Redesigning a minibinder around Phe36 of a DUF3768 domain

Phe36 is the residue to look at first on this target, a DUF3768 domain-containing protein. It sits in a loop as a large aromatic surface, with Leu34 just before it and the short helical stretch Ala37, Ala38 and Leu39 just after. Around this greasy center the site changes character: Arg48 brings positive charge at the start of a strand that continues through Ala49, Val50 and Val51, while a helix offers Met60, Lys63, Ser64, Met67 and Glu68, with Asp56 nearby. All of this is in silico: the structures and the outcomes alike are computed by a model, not measured.

Target sequence: MAQAIQTDTAAEQARDHMLRLLIAEQNDAFRRCLGFAALWRDHHLKGRAVVTPGFDALPMATKSALMEKVINFTDFTEENDPWEDHSFGRVEADGAAIFWKIDLYDTAYTYGATMPDCACDPDQTRRVLTLYLPSEH

The binder is a 90-residue minibinder that meets the site mainly with two helices. Helix 1 brings Glu29, Glu33, Leu36, Glu37, Ile40 and Leu44; helix 2 brings Ile52 through Phe61. Lys68 in a loop and Ile85 in the last strand add contacts at the edge.

Starting binder sequence: GITVKITVTKDSIRVNIVLEDDDDDDDDEEELEEALEEAIRKVLEEYDDIDILALMLLAVFASSAVQKPGSSAVVAEYNFDNGHIRAEVI

The predicted pose of the binder on its target:
């Protein structure tokens, strides 16, 4: 009885972990093209990139440098990415720092997508990549 | 509608976005998203060697600028000679 319950829990955790890794792969692909499916062979990922008023007010050269660092971000650790889904990060350039995040939604952008089955299906999910100041968090 | 045009010259990449005042509903963001995707797809079909990073930055800057209140048109441009990007509400 207890051993079977432990085995079911371990299998559930392994499946959940694999789904997070798939979502992380999709999040990376989406971020690397700033959400434009036409720029990448994996055009099944849908969504949009948005910036906040705080980010938008930064100098253009600083915004460009920060966005390049978001596109190329790879510094995921257990401390900064505890869910292993590559959905959040921090970059800095020219003395300015920003956060970026990816939120997953249903196709109407109304409700957040649940992580297991819906979240990993590109046809049923939409992503929003947001670039923003820490003060806007 | 929304019109998006991407123009490539020997000196620059330019993204022009124009919002036409014929509709009040809340789907303008989806229409802009679709128009941007189509314009990007067309330019990628025509040019094999376009600067992808510059194109992505221009698309985001142009989209952000045109969505500001009171805006109806924008141009964003990347200059190949100096690597500078500018975005201007018209």
């Amino acid at each position: 009885m207890a051993q079977a319950i432990q085995t079911d829990t371990a299998a559930e955790q392994a499946r959940d972990h694999m789904l997070r890794l798939l979502i992380a792969e999709q999040n990376d692909a989406f971020r690397r093209c700033l959400g434009f499916a036409a720029l990448w062979r994996d055009h099944h990922l849908k969504g949009r990139a948005v910036v906040t008023p705080g980010f938008d007010a930064l100098p253009m050269a600083t915004k460009s440098a920060l966005m390049e660092k978001v596109i190329n971000f790879t510094d995921f650790t257990e401390e900064n990415d505890p869910w292993e889904d590559h959905s959040f990060g921090r970059v800095e350039a020219d003395g300015a720092a920003i956060f970026w995040k990816i939120d997953l939604y249903d196709t109407a952008y109304t409700y957040g997508a649940t992580m297991p089955d819906c979240a990993c299906d590109p046809d049923q999910t939409r992503r929003v990549l947001t670039l923003y100041l820490p003060s806007e968090h | 509608g929304i019109t998006v045009k991407i123009t490539v010259t020997k000196d620059s990449i330019r993204v022009n976005i124009v919002l036409e005042d014929d509709d009040d509903d809340d789907d303008d963001e989806e229409e802009l998203e679709e128009a941007l995707e189509e314009a990007i797809r067309k330019v990628l079909e025509e040019y094999d060697d376009i600067d992808i990073l510059a194109l992505m930055l221009l698309a985001v800057f142009a989209s952000s600028a045109v969505q500001k209140p009171g805006s109806s048109a924008v141009v964003a441009e990347y200059n190949f000679d100096n690597g500078h990007i500018r975005a201007e509400v018209i």

The first step tries E37W/L44M, both on helix 1. In the starting design, binder Glu37 packs against Phe36 and Ala37 and its side chain hydrogen-bonds to the backbone of Ala37 and Ala38, while Leu44 rests on Leu39. Checked in silico, the pair looks like a large binder downgrade. The model no longer places either residue with confidence, so there are no new contacts to read. One plausible reason is that bulky Trp cannot replace the hydrogen bonds Glu37 makes. The starting design stays the best so far.

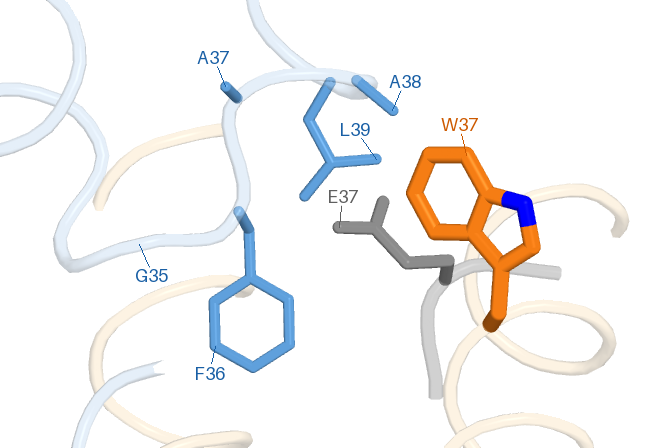
Close-up of E37W, with the old side chain in gray, the new one in orange and target residues including Phe36, Ala37, Ala38 and Leu39 in blue. Only one of the repeated predictions is pictured each time, with dashes for its possible hydrogen bonds; the text counts only contacts that most of the models share.

The next step is L53R/L57R on helix 2. Leu53 lies on target Glu68, and Leu57 packs on Ser64 and Met67. What happens to predicted binding with this pair is that it goes down. Yet both arginines form modeled salt bridges with Glu68, and each gains a hydrogen bond, Arg53 to Asn72 and Arg57 to Ser64. The new polar contacts may not repay the cost of burying charge beside Met67. The starting design is kept.

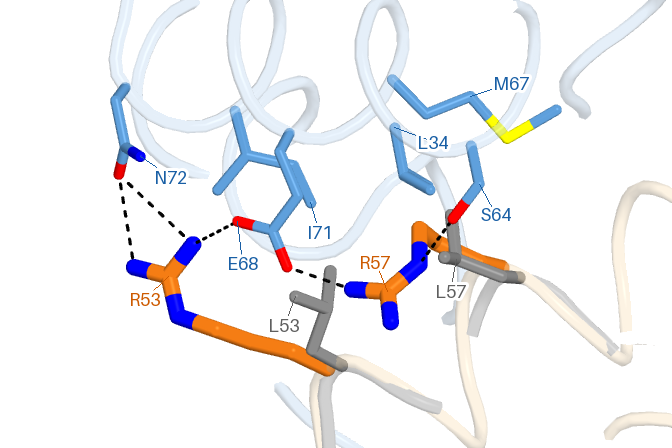
Close-up of L57R and L53R beside target residues including Ser64, Met67, Glu68 and Asn72.

L57A/A59F then shrinks one helix 2 residue and enlarges another. Leu57 covers Ser64 and Met67; Ala59 is a small residue against Phe36. What is modeled in this case appears to impair binding to the target severely. Neither new residue has a trustworthy position. Ala57 offers less greasy surface and Phe59 needs more room, and either could be responsible. The starting design remains the one to build on.

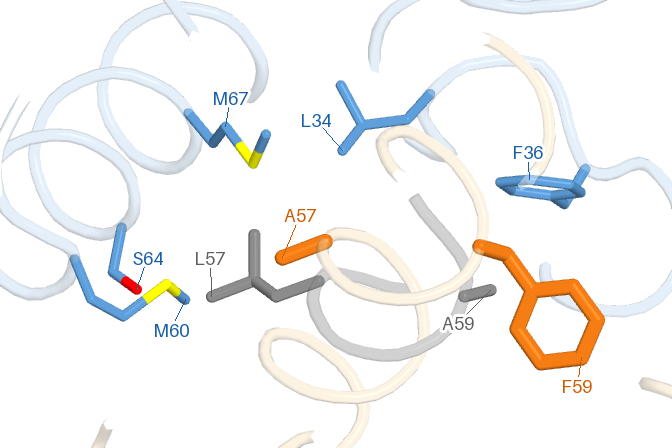
Close-up of L57A and A59F near target residues including Phe36, Ser64 and Met67.

Now L36W/L57F puts larger aromatics on both helices. Leu36 packs on Phe36, and Leu57 on Ser64 and Met67. Checked in silico, this looks like a binder downgrade. Trp36 still packs on Phe36, and Phe57 even reaches further, to Leu34 and Glu68. Meanwhile, binder Glu33 loses its salt bridge with Arg48 and packs on Gly47 instead. That lost charge pairing may explain part of the drop. The starting design carries on.

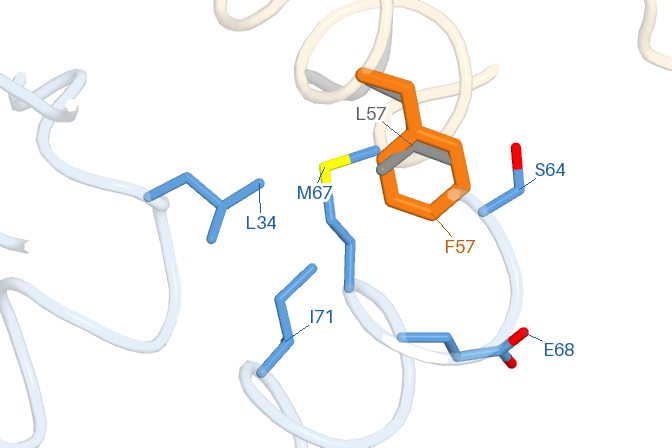
Close-up of L57F with target residues including Leu34, Ser64, Met67 and Glu68.

E29D/K68N alters two charged positions. Glu29 on helix 1 pairs with target Arg48, and Lys68 in the loop pairs with target Asp56. Predicted binding goes down. Asp29 keeps its salt bridge with Arg48 and also packs on it, whereas Asn68 holds no steady contact. Asn has no charge to offer Asp56, so the lost salt bridge is the likelier cause. The starting design still stands.

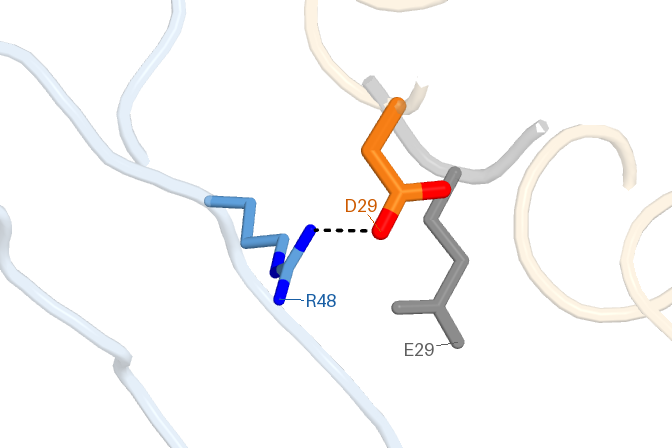
Close-up of E29D facing target Arg48.

The step after is A59Q/I85M. Ala59 packs on Phe36 from helix 2, and Ile85, in the last strand, packs on Met60. In the model this pair appears to impair binding strongly. Gln59 still lies against Phe36, but Met85 makes only slight contact with Met60, and Glu37 loses its packing on Ala37 and its hydrogen bonds to the backbone of Ala37 and Ala38. A longer, polar side chain at 59 may disturb the neighboring helix, though the pairing leaves this open. The starting design is retained.

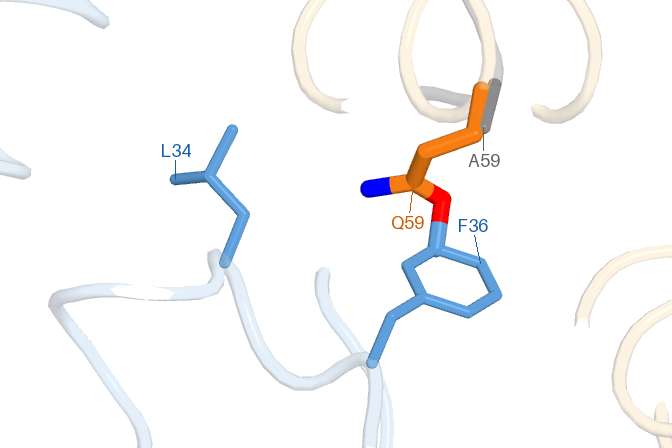
Close-up of A59Q near target Leu34 and Phe36.

I52L/M56Y goes to the part of helix 2 facing Leu39. Ile52 packs on Leu39, and Met56 fills a pocket lined by Cys33, Leu34 and Leu39. Checked in silico, it looks like a large binder downgrade. Neither residue is placed with confidence. Since I52L is a mild change, rigid, bulkier Tyr56 is the more likely problem, but the two are not separated. The starting design is unchanged.

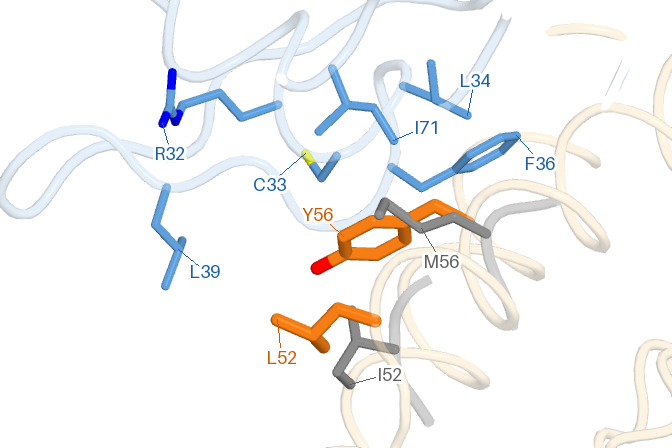
Close-up of M56Y and I52L around target residues including Cys33, Leu34 and Leu39.

With E30R/F61Y, one replacement is peripheral and one central. Glu30 on helix 1 only grazes Arg48; Phe61 on helix 2 packs on Met60, Lys63 and Met67. Predicted binding falls sharply. Arg30 finds no lasting partner, and Tyr61 turns up against Asp56 instead of its old neighbors. Ile40 also loses Leu39. Arg30 puts positive charge near Arg48, and Tyr61 adds a polar group to a greasy contact; both could hurt. The starting design holds.

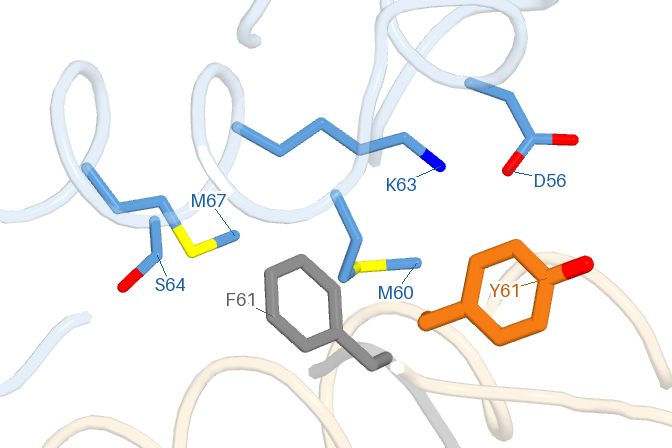
Close-up of F61Y with target residues including Asp56, Met60, Lys63 and Met67.

M56R/A87S returns to Met56 and its Cys33, Leu34 and Leu39 pocket, and adds a change in the last strand, where Ala87 just reaches Met60. The modeled pair appears to impair binding to the target by a wide margin. No reliable placement comes back for either residue. A positive charge among greasy side chains is the probable culprit, Ser87 being a small change at the edge. The starting design goes forward.

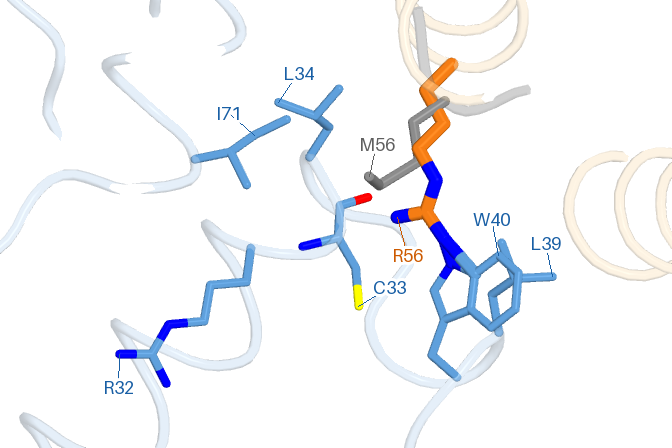
Close-up of M56R near target residues including Cys33, Leu34, Leu39 and Trp40.

E33T/L36W sits wholly on helix 1. Glu33 holds a salt bridge with Arg48, and Leu36 packs on Phe36. In silico, the pair looks like a binder downgrade. Thr33 only brushes Gly47; Trp36 stays on Phe36. Glu30 gains a salt bridge with Arg126 and Leu55 packs on Leu39, but Val60 loses Phe36, Phe61 loses Met67 and Lys68 loses Asp56. Uncharged Thr33 cannot pair with Arg48, which fits the result. The starting design is still the reference.

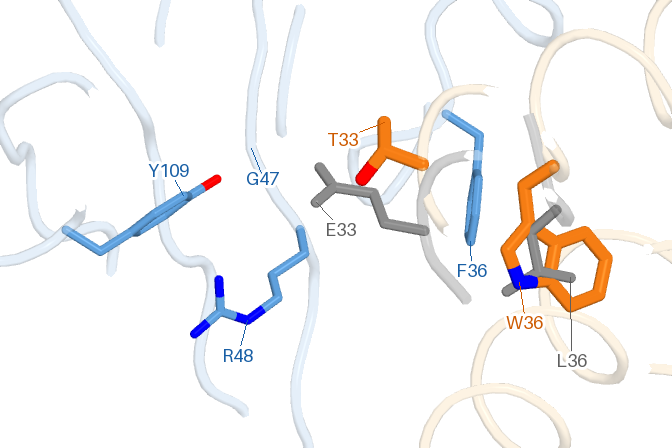
Close-up of E33T and L36W near target residues including Phe36, Gly47 and Arg48.

M56K/K68R tests another basic residue in the Met56 pocket, again lined by Cys33, Leu34 and Leu39, and swaps one basic residue for another at 68, opposite Asp56. Predicted binding goes down, and by a lot. Neither new side chain is confidently positioned. Arg68 keeps the charge that suits Asp56, so Lys56 in a greasy pocket is the likelier fault. The starting design stays in place.

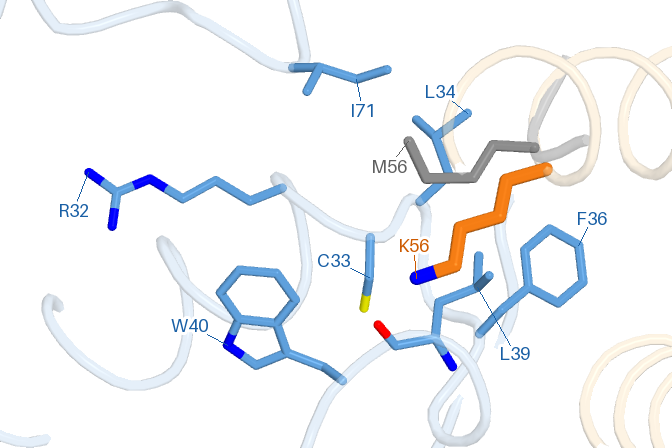
Close-up of M56K, laid onto the earlier design's pose, with target residues including Cys33, Leu34 and Leu39.

V60F/A87D combines a central position with an edge one. Val60 on helix 2 packs on Leu34, Phe36 and Met67, while Ala87 barely meets Met60. What is modeled here appears to enhance binding to the target. Phe60 packs on Phe36, Ala49, Val51 and Met67, reaching the strand, and Phe61 now also meets Ser64. Asp87 touches Met60 as lightly as Ala87 did. The larger aromatic surface probably helps, though Asp87 cannot be ruled out as a contributor. This double variant becomes the best design so far.

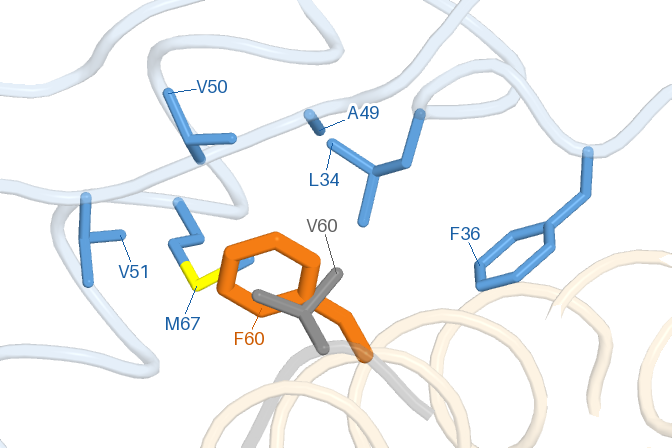
Close-up of V60F against target residues including Phe36, Ala49, Val51 and Met67.

From that new base, L57Q/F61N makes two helix 2 positions polar. Leu57 packs on Ser64 and Met67; Phe61 covers Met60, Lys63, Ser64 and Met67. Checked in silico, it looks like a binder downgrade. Gln57 keeps its packing and adds a hydrogen bond to the backbone of Ser64, but Asn61 only skims Met60, Ser64 and Met67. Losing the aromatic surface at 61 is the likely cost. The V60F/A87D design is kept.

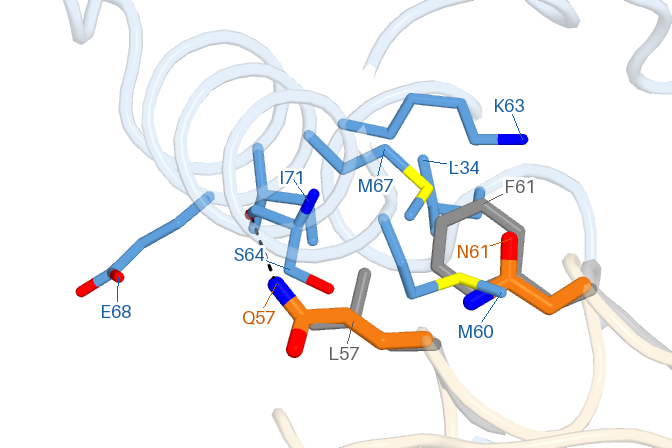
Close-up of L57Q and F61N over target residues including Met60, Lys63, Ser64 and Met67.

L53F/F60W enlarges two helix 2 side chains. Leu53 packs on Glu68, and Phe60 on Phe36, Ala49, Val51 and Met67. Predicted binding goes down steeply. The contacts do not explain it: Phe53 adds Ile71, and Trp60 keeps all its partners while adding Leu34 and Phe55. The V60F/A87D design remains the best so far.

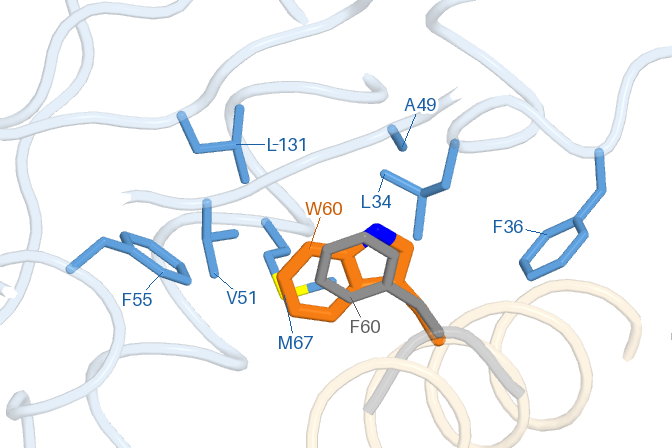
Close-up of F60W with target residues including Leu34, Phe36, Ala49, Val51 and Phe55.

E37N/F60W tries Trp60 again, now with a change on helix 1. Glu37 packs on Phe36 and Ala37 and hydrogen-bonds to the backbone of Ala37 and Ala38; Phe60 has the contacts just described. The modeled pair appears to leave binding to the target about unaffected. Asn37 keeps both hydrogen bonds and also packs on Ala38, while Trp60 adds Leu34, Val50 and a hydrogen bond to the backbone of Ala49. The extra contacts bring no visible predicted gain. The V60F/A87D design is not replaced.

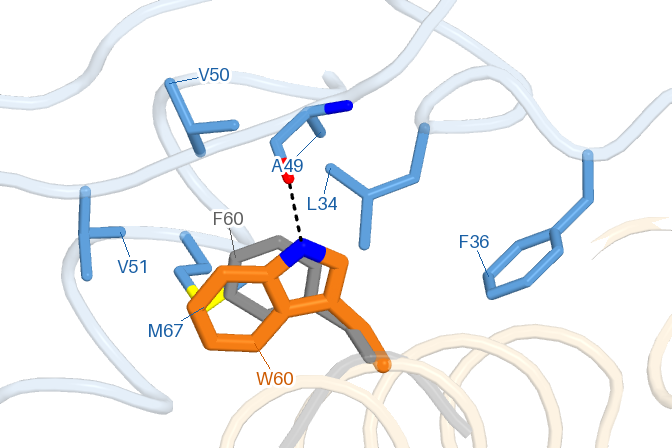
Close-up of F60W near target residues including Leu34, Phe36, Ala49, Val50 and Val51.

E37N/I40L keeps the replacement at 37 and pairs it with a helix 1 neighbor, Ile40, which packs on Phe36 and Ala38. Glu37 has the same packing and hydrogen bonds as before. Checked in silico, this looks like a binder upgrade. Asn37 holds its hydrogen bonds to the backbone of Ala37 and Ala38 and packs on both, and Leu40 keeps Phe36 and Ala38, though Ile52 loses Leu39. Asn is a shorter, uncharged side chain that still hydrogen-bonds, which may suit this spot, but the share due to Leu40 is unknown. This variant becomes the best design so far.

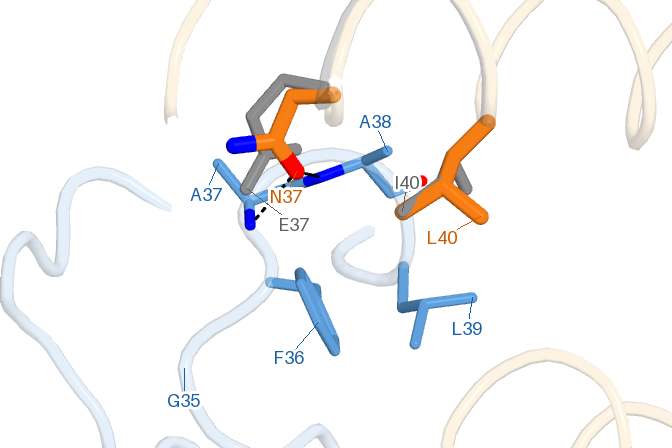
Close-up of E37N and I40L with target residues including Phe36, Ala37, Ala38 and Leu39.

That last variant is the overall best, with four replacements, V60F, A87D, E37N and I40L, and a predicted improvement over the start that is large.

Final binder sequence: GITVKITVTKDSIRVNIVLEDDDDDDDDEEELEEALNEALRKVLEEYDDIDILALMLLAFFASSAVQKPGSSAVVAEYNFDNGHIRDEVI

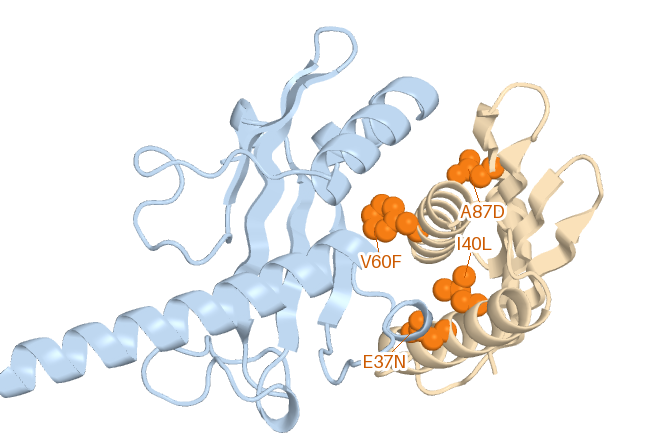
The whole final complex, with the target in pale blue, the binder in pale orange and the side chains that differ from the start as orange spheres.

What this target wants, as far as the predictions go, is a greasy center with well-placed polar contacts around it. Position 60 favors a large aromatic against Phe36, Ala49, Val51 and Met67; Phe serves, and Trp shows no advantage. Position 61 favors Phe, as both Tyr and Asn came with losses. Position 56 favors Met in its pocket, since Tyr, Arg and Lys all accompanied large drops. Leu is favored at 57, where Arg, Ala, Phe and Gln all came in weaker designs, and at 36, where Trp did no better. Ala59 is best left small. At 37 the predictions favor a side chain that hydrogen-bonds to the backbone of Ala37 and Ala38, with Asn acceptable and Trp doubtful. Acidic residues at 29 and 33 suit Arg48, and a basic one at 68 suits Asp56. What to avoid is charge in the Met56 pocket, bulk at 59 and the loss of these salt bridges. Most of these replacements were tried in pairs, so each lesson about a single position is a leaning, not a proof.